Biochemist: A valine on one strand of the target lies where the antibody's heavy-chain and light-chain loops meet. The target is a DUF2185 domain-containing protein from Comamonadaceae, and the binder is an Fv, numbered sequentially along each chain.

Target: MTWNFLQPRNLAVITTNRVVAGENEVLHVSHDEDDGGWQFLDGAAFAEADALVVGLGRMIDSDPTLAELADLPEGFVAKRRSKSDAWVRERRV

Starting design: VH: EVQLVESGGGLVQPGGSLRLSCAASGYTFKDYYMNWVRQAPGKGLEWMGWIYTSKGLRIYADSVKGRFTFSLDTSKSTAYLQMNSLRAEDTAVYYCARRTGTVGFRYWGQGTLVTVSS VL: DIQMTQSPSSLSASVGDRVTITCKASQNIDYEIAWYQQKPGKAPKALIYSADERFSGVPYRFSGSGSGTDFTLTISSLQPEDFATYYCQQEIISPWTFGQGTKVEIK

Backbone model:
Amino acid sequence: MTWNFLQPRNLAVITTNRVVAGENEVLHVSHDEDDGGWQFLDGAAFAEADALVVGLGRMIDSDPTLAELADLPEGFVAKRRSKSDAWVRERRV
Amino acid sequence: EVQLVESGGGLVQPGGSLRLSCAASGYTFKDYYMNWVRQAPGKGLEWMGWIYTSKGLRIYADSVKGRFTFSLDTSKSTAYLQMNSLRAEDTAVYYCARRTGTVGFRYWGQGTLVTVSS
Amino acid sequence: DIQMTQSPSSLSASVGDRVTITCKASQNIDYEIAWYQQKPGKAPKALIYSADERFSGVPYRFSGSGSGTDFTLTISSLQPEDFATYYCQQEIISPWTFGQGTKVEIK
Repeated sequence: MTWNFLQPRNLAVITTNRVVAGENEVLHVSHDEDDGGWQFLDGAAFAEADALVVGLGRMIDSDPTLAELADLPEGFVAKRRSKSDAWVRERRV
Repeated sequence: EVQLVESGGGLVQPGGSLRLSCAASGYTFKDYYMNWVRQAPGKGLEWMGWIYTSKGLRIYADSVKGRFTFSLDTSKSTAYLQMNSLRAEDTAVYYCARRTGTVGFRYWGQGTLVTVSS
Repeated sequence: DIQMTQSPSSLSASVGDRVTITCKASQNIDYEIAWYQQKPGKAPKALIYSADERFSGVPYRFSGSGSGTDFTLTISSLQPEDFATYYCQQEIISPWTFGQGTKVEIK
């Protein structure tokens, strides 16, 4: 499998228990300007109790459609309404 | 270079509380986050959780959820572990540890011993 | 949670021996594994990340291999300073679970 991210597969990234369980899809992705971190979220309300840390490779292996976001710049978010919809990118204010 | 120093360990009775500190120096990151790992005597390593203060996020292993609280004072480069409702099975050496950006736990403190016994 | 199972739990070896330690993950972790060395009374020391990459300053006699669920740490020629306990750890999903450890003792 071709790895297109600049970050290594074991980069620690934030996701939720519902995403990992396969209950919710990743619908909101951010690449943070302040620390270069990544978050892969379902767009629902997000509390500390819901959070998990995973390797970036785990996220991409679980949902290959996320590989499209390998070039998402720092300070940007990508949102979609469903897994079958296109990503809409926007700069985080 | 990077140094981590834990402190605050000691003897405490079951049901008691104790606060550990992890002082960090020599790092160059904009943000500050820390992992806590413990090791019961003669046993293996157990990751307890992670704090990522710039995002207001704390992630706890199930074994310590509800009883332990992580906090961070970025102005002092110090992480804190507040332990409440301590049990005999919490007896361990407690480490703070950091990943080198994206890989493994490169940096570890020397640990501080917490003994919970009556 | 992903369980990491090491084999053997302990072994005895002589200086100069080739030592292999295995680690099995309860589910696929691709290459997302690290190895640590720990001597009595000391903090763990990182040896290997991403299955086969050495941390800076780690002697070349330490090597890692494997993918998927089966992984190996090899010490090609055991030195006196290598008598320690070794741990594997998966890095794919929190909680970052460790193997139970393998104690390498002098024969």

What surrounds that valine?

Structural biologist: It is target V53, in a hydrophobic patch with I14, L52 and V54. The site also includes an acidic cluster, D32, D34 and D35, and a loop carrying N10. All structures and binding effects here are computed, not measured.

Biochemist: The first variant combines heavy-chain T102→V and light-chain I93→S. What do the original residues touch?

Structural biologist: T102 rests on target P8 and hydrogen-bonds through its backbone to N10, while I93 lies against target V20 and V54. The variant scores below the starting design and has no reliable pose. Losing the hydroxyl or the hydrophobic contact could be responsible.

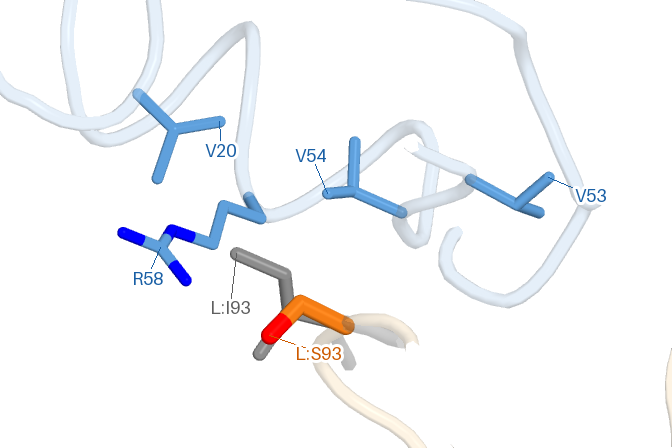
Light-chain I93→S near target V20, V53, V54 and R58, with the old side chain gray, the new one orange and the target blue. The close-ups each come from a single predicted structure, whose polar contacts are dashed; the discussion ignores those that don't recur across predictions.

Biochemist: What about heavy-chain Y33→H with R99→K?

Structural biologist: Y33 has no lasting target contact, and R99 only grazes target N10 and A12. The modelled interaction gets much stronger, making this the best design so far. Neither new residue holds the target, but heavy-chain T102 gains a backbone-to-backbone hydrogen bond with N10 and contact with A12. Smaller side chains may let CDR-H3 settle, though neither substitution can be credited alone.

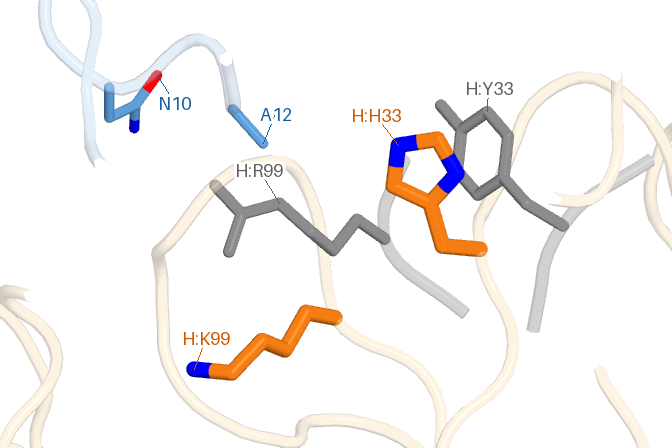
Heavy-chain Y33→H and R99→K near target N10 and A12.

Biochemist: Keeping both, what does heavy-chain G101→F do?

Structural biologist: This CDR-H3 glycine just brushes target N10 and A12. The variant is a far poorer predicted binder. The ring finds no steady partner, and although light-chain S94 gains contact with target V53, neighbouring T102 loses its backbone bond to N10. The loop may need glycine's small size or flexibility.

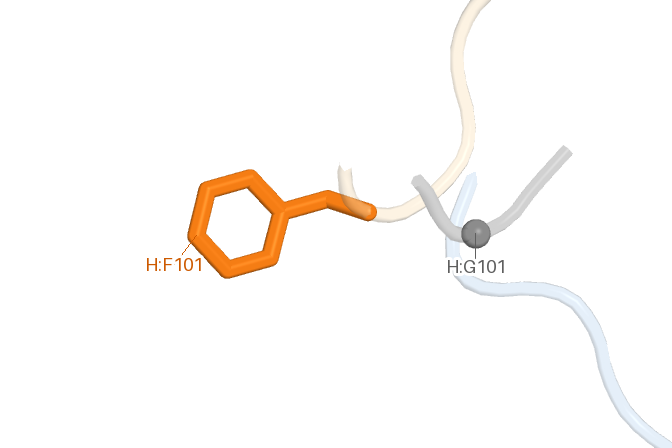
Heavy-chain G101→F, with the old binder laid onto the new pose and no target residue close enough to draw.

Biochemist: And light-chain S94→T?

Structural biologist: S94, in CDR-L3, hydrogen-bonds to the backbone of target V53 through both its own backbone and its side chain. The variant outperforms the best design so far in silico and replaces it. Threonine keeps those bonds and also packs against V53, so its extra methyl group probably adds hydrophobic contact without sacrificing the hydroxyl.

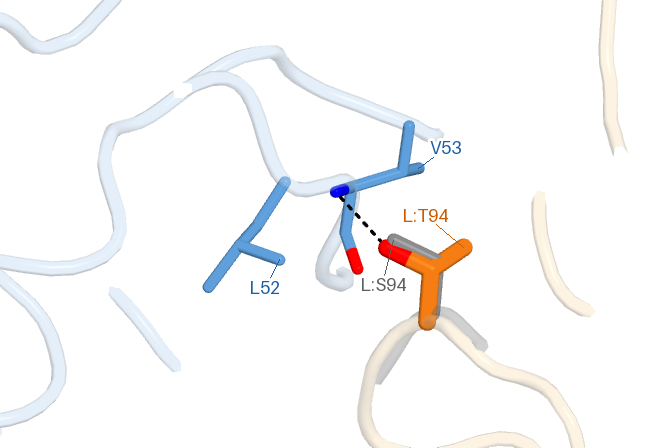
Light-chain S94→T beside target L52 and V53.

Biochemist: On that background, how does heavy-chain G101→F fare with light-chain I92→E?

Structural biologist: G101 skims target N10 and A12, and I92 leans on R58 in a target helix. The pair scores far below the best design so far. E92 forms a salt bridge with that arginine, but F101 hardly reaches target L11, and heavy-chain T102 loses its N10 backbone bond and A12 contact. The phenylalanine could account for much of the drop.

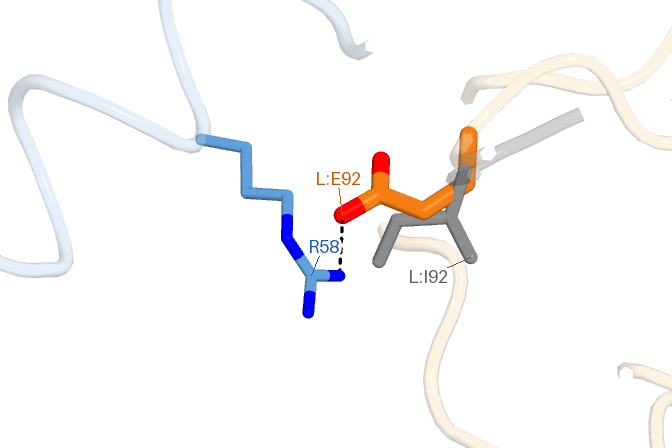
Light-chain I92→E beside target R58.

Biochemist: What happens with light-chain T94→M?

Structural biologist: T94 both hydrogen-bonds to target V53 and packs against it. With methionine, the design is expected to be a much weaker binder, and no dependable pose emerges. Methionine lacks the hydroxyl and is probably too long for a position so near the target backbone.

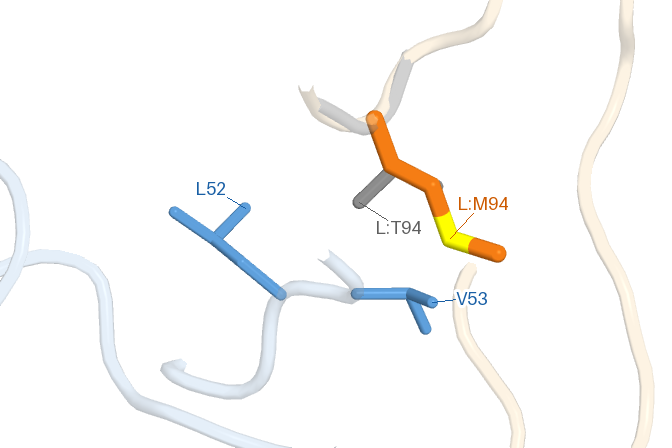
Light-chain T94→M laid onto the earlier pose, beside target L52 and V53.

Biochemist: In CDR-H2, what about heavy-chain G56→V with L57→W?

Structural biologist: G56 grazes target E48, while L57 nestles among target I14, F46, E48 and A51. The modelled interaction gets much weaker. V56 still only grazes E48, and W57 keeps F46 and E48 but loses I14 and A51. Heavy-chain K30 gains a hydrogen bond to the target D34 backbone. Tryptophan may fit the hollow poorly, or valine may strain the loop.

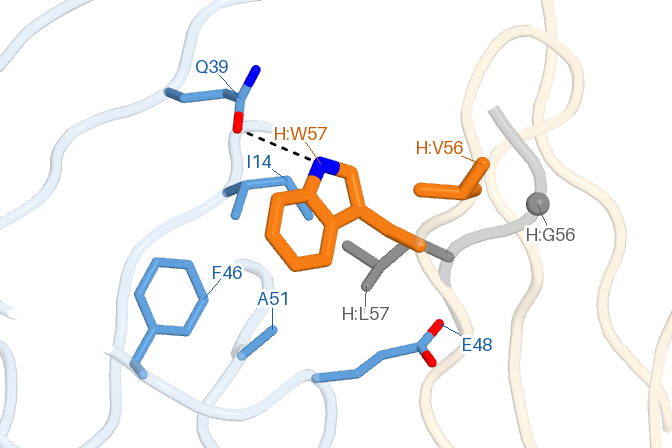
Heavy-chain G56→V and L57→W near target I14, Q39, F46, E48 and A51.

Biochemist: How does heavy-chain G101→L compare?

Structural biologist: It replaces the same glycine lying lightly against target N10 and A12, and it underperforms badly in silico. Leucine makes no lasting contact. Heavy-chain T102 now rests on N10, but loses its backbone bond there and its contact with A12. The difficulty seems to extend beyond aromatic rings to bulk in general.

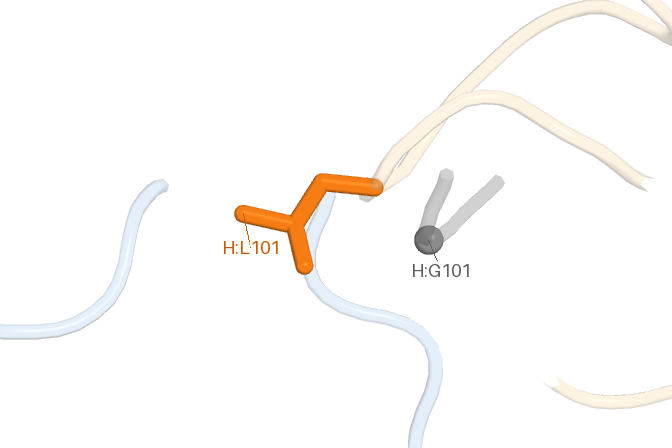
Heavy-chain G101→L, with the old binder laid onto the new pose and no target residue close enough to draw.

Biochemist: What about heavy-chain W50→N with light-chain I93→L?

Structural biologist: W50 covers target I14 and V53, and I93 contacts target V20, L52 and V54. The variant is a better predicted binder and becomes the best design so far. N50 only brushes V53, and L93 sits loosely by V20, L52, V53 and V54, but heavy-chain H33 now packs against V53. Removing tryptophan may make room for the histidine, though the contacts don't fully explain the gain or assign it to either substitution.

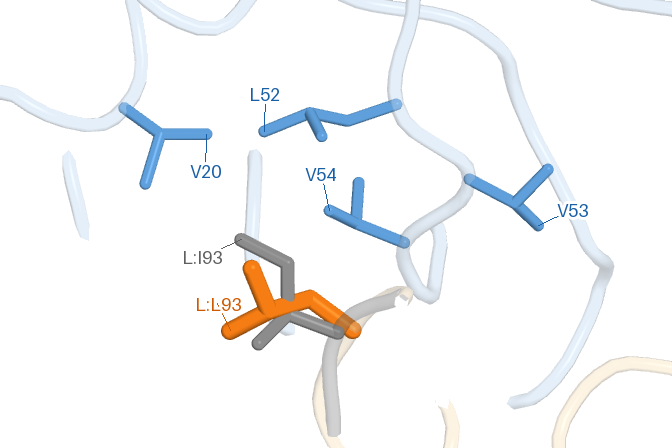
Light-chain I93→L near target V20, L52, V53 and V54.

Biochemist: With those carried forward, what do light-chain E32→D and T94→D do?

Structural biologist: E32 is at the fringe of target R58, and T94 is bonded to target V53. The variant scores far below the best design so far, and its placement on the target is uncertain. I suspect the new charge beside V53, but this pair cannot establish that.

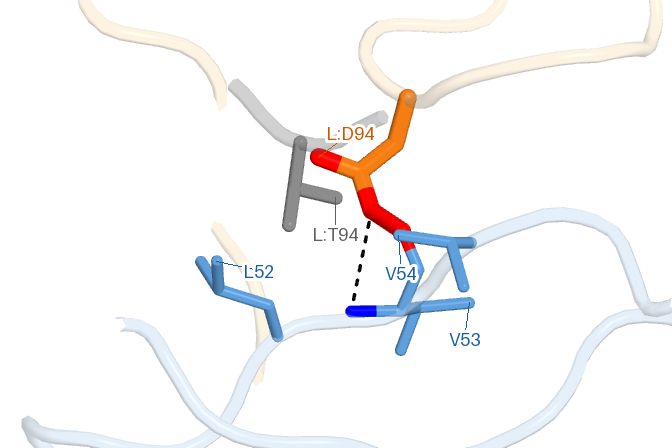
Light-chain T94→D near target L52, V53 and V54.

Biochemist: And light-chain T94→D alone?

Structural biologist: It removes the hydroxyl and methyl that meet target V53. The design is again a far poorer predicted binder with no reliable pose, so this substitution is enough by itself. Aspartate cannot donate the hydroxyl's hydrogen bond, and burying its charge among hydrophobic residues is likely costly.

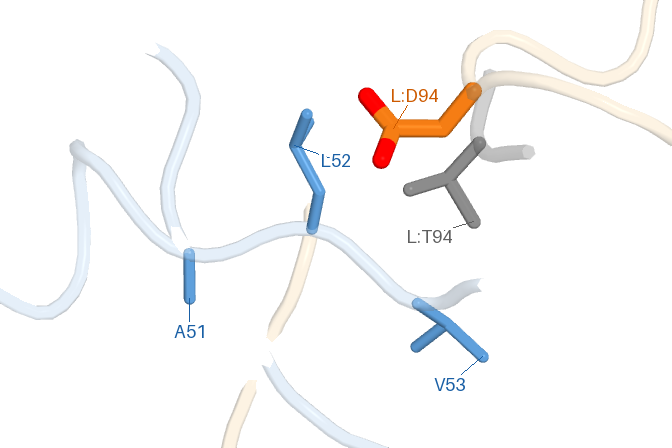
Light-chain T94→D laid onto the earlier pose, near target A51, L52 and V53.

Biochemist: Suppose light-chain I92→E accompanies T94→D?

Structural biologist: I92 rests on target R58, and T94 holds target V53. The modelled interaction gets much weaker, and the pose is unresolved. Whatever glutamate might offer the arginine, it does not appear to offset the aspartate.

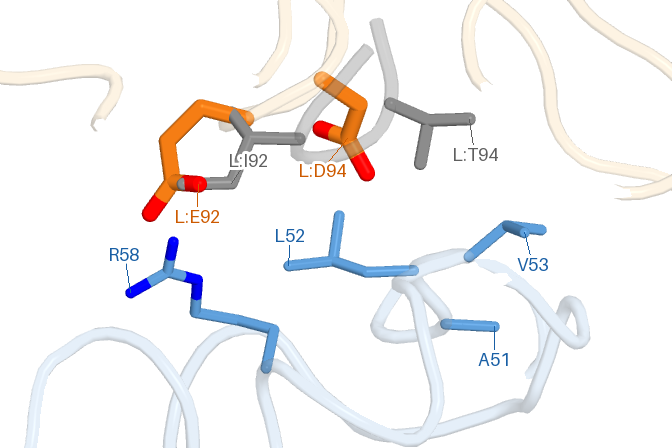
Light-chain I92→E and T94→D laid onto the earlier pose, near target A51, L52, V53 and R58.

Biochemist: And heavy-chain R58→K with light-chain T94→D?

Structural biologist: The binder's R58 meets target E48 through a salt bridge, a backbone hydrogen bond and packing, while T94 sits on target V53. The variant underperforms heavily in silico, with no trustworthy pose. Lysine keeps the positive charge, but T94→D does this much alone, so its effect cannot be judged.

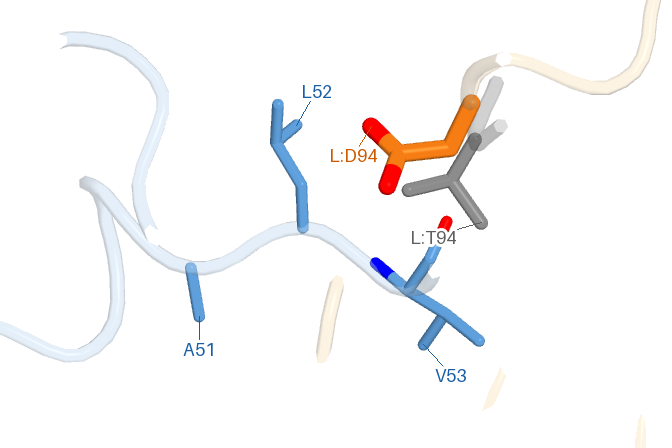
Light-chain T94→D laid onto the earlier pose, near target A51, L52 and V53.

Biochemist: What about light-chain I33→L with I92→E?

Structural biologist: I33 has no steady target contact, and I92 lies against target R58. The variant is expected to be a much weaker binder. L33 stays off the target, E92 forms a salt bridge with R58, and heavy-chain Y52 stops packing against target D35. These contacts don't explain so large a drop. An exposed salt bridge may be worth little, or leucine may shift the loop.

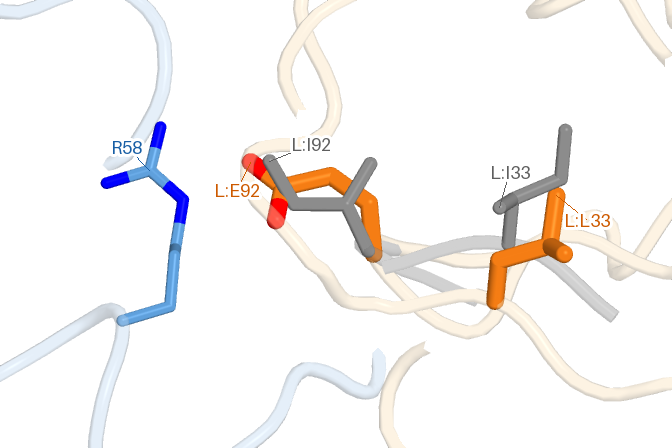
Light-chain I33→L and I92→E, shown with target R58.

Biochemist: How does heavy-chain G101→F behave in the present background?

Structural biologist: Here the glycine skims target N10, L11 and A12. The variant scores far below the best design so far. The ring does pack against target P8, N10 and L11, but heavy-chain H33, Y52 and K55 lose their packing on target V53, D35 and D32, respectively. Accommodating it seems to displace the rest of the interface.

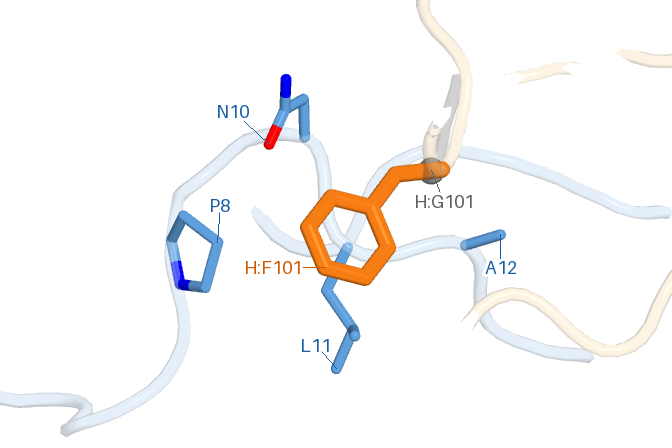
Heavy-chain G101→F near target P8, N10, L11 and A12.

Biochemist: And heavy-chain G101→F with light-chain I92→E in this background?

Structural biologist: G101 lies lightly along target N10, L11 and A12, and I92 against target R58. The result is a far poorer predicted binder. F101 contacts L11, E92 pairs with R58, and light-chain S50 gains a hydrogen bond to N10. However, heavy-chain T102 loses its N10 backbone bond and A12 contact, again suggesting that bulk disturbs the loop's fit.

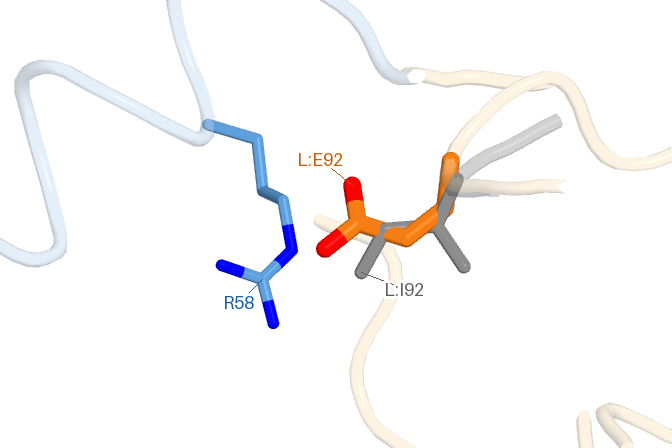
Light-chain I92→E beside target R58.

Biochemist: Which design comes out best overall?

Structural biologist: The one carrying heavy-chain Y33→H, W50→N and R99→K with light-chain I93→L and S94→T. It is expected to be a much stronger binder than the starting design, and its interface is predicted with confidence.

Final design: VH: EVQLVESGGGLVQPGGSLRLSCAASGYTFKDYHMNWVRQAPGKGLEWMGNIYTSKGLRIYADSVKGRFTFSLDTSKSTAYLQMNSLRAEDTAVYYCARKTGTVGFRYWGQGTLVTVSS VL: DIQMTQSPSSLSASVGDRVTITCKASQNIDYEIAWYQQKPGKAPKALIYSADERFSGVPYRFSGSGSGTDFTLTISSLQPEDFATYYCQQEILTPWTFGQGTKVEIK

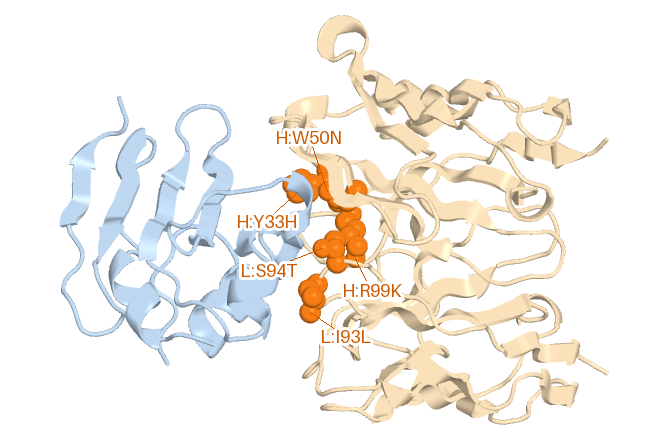
The whole final complex, with the target pale blue, the binder pale orange and the side chains that differ from the start as orange spheres.

Biochemist: So what does this target want from a binder?

Structural biologist: At target V53, the predictions favor a small hydroxyl-bearing residue at light-chain 94, threonine over serine, with light-chain W96 and heavy-chain H33 packing alongside. At target N10 and A12, they favor glycine at heavy-chain 101, with T102 hydrogen-bonded to the target backbone.

The best model also uses aliphatic heavy-chain L57 and I59 on the hydrophobic patch. Positive heavy-chain K55 meets target D32, D34 and D35, supported by hydrogen bonds from Y52 and S54 to D35, and heavy-chain R58 pairs with target E48. Light-chain D30 and I92 meet target R58. These roles rest mainly on modelled contacts, as none is tested in isolation.

The predictions argue against bulk at heavy-chain 101, a long or acidic side chain at light-chain 94, and enlarging heavy-chain 56 and 57 together. Glutamate at light-chain 92 is never tried alone, but every variant carrying it scores far lower, even when its salt bridge forms.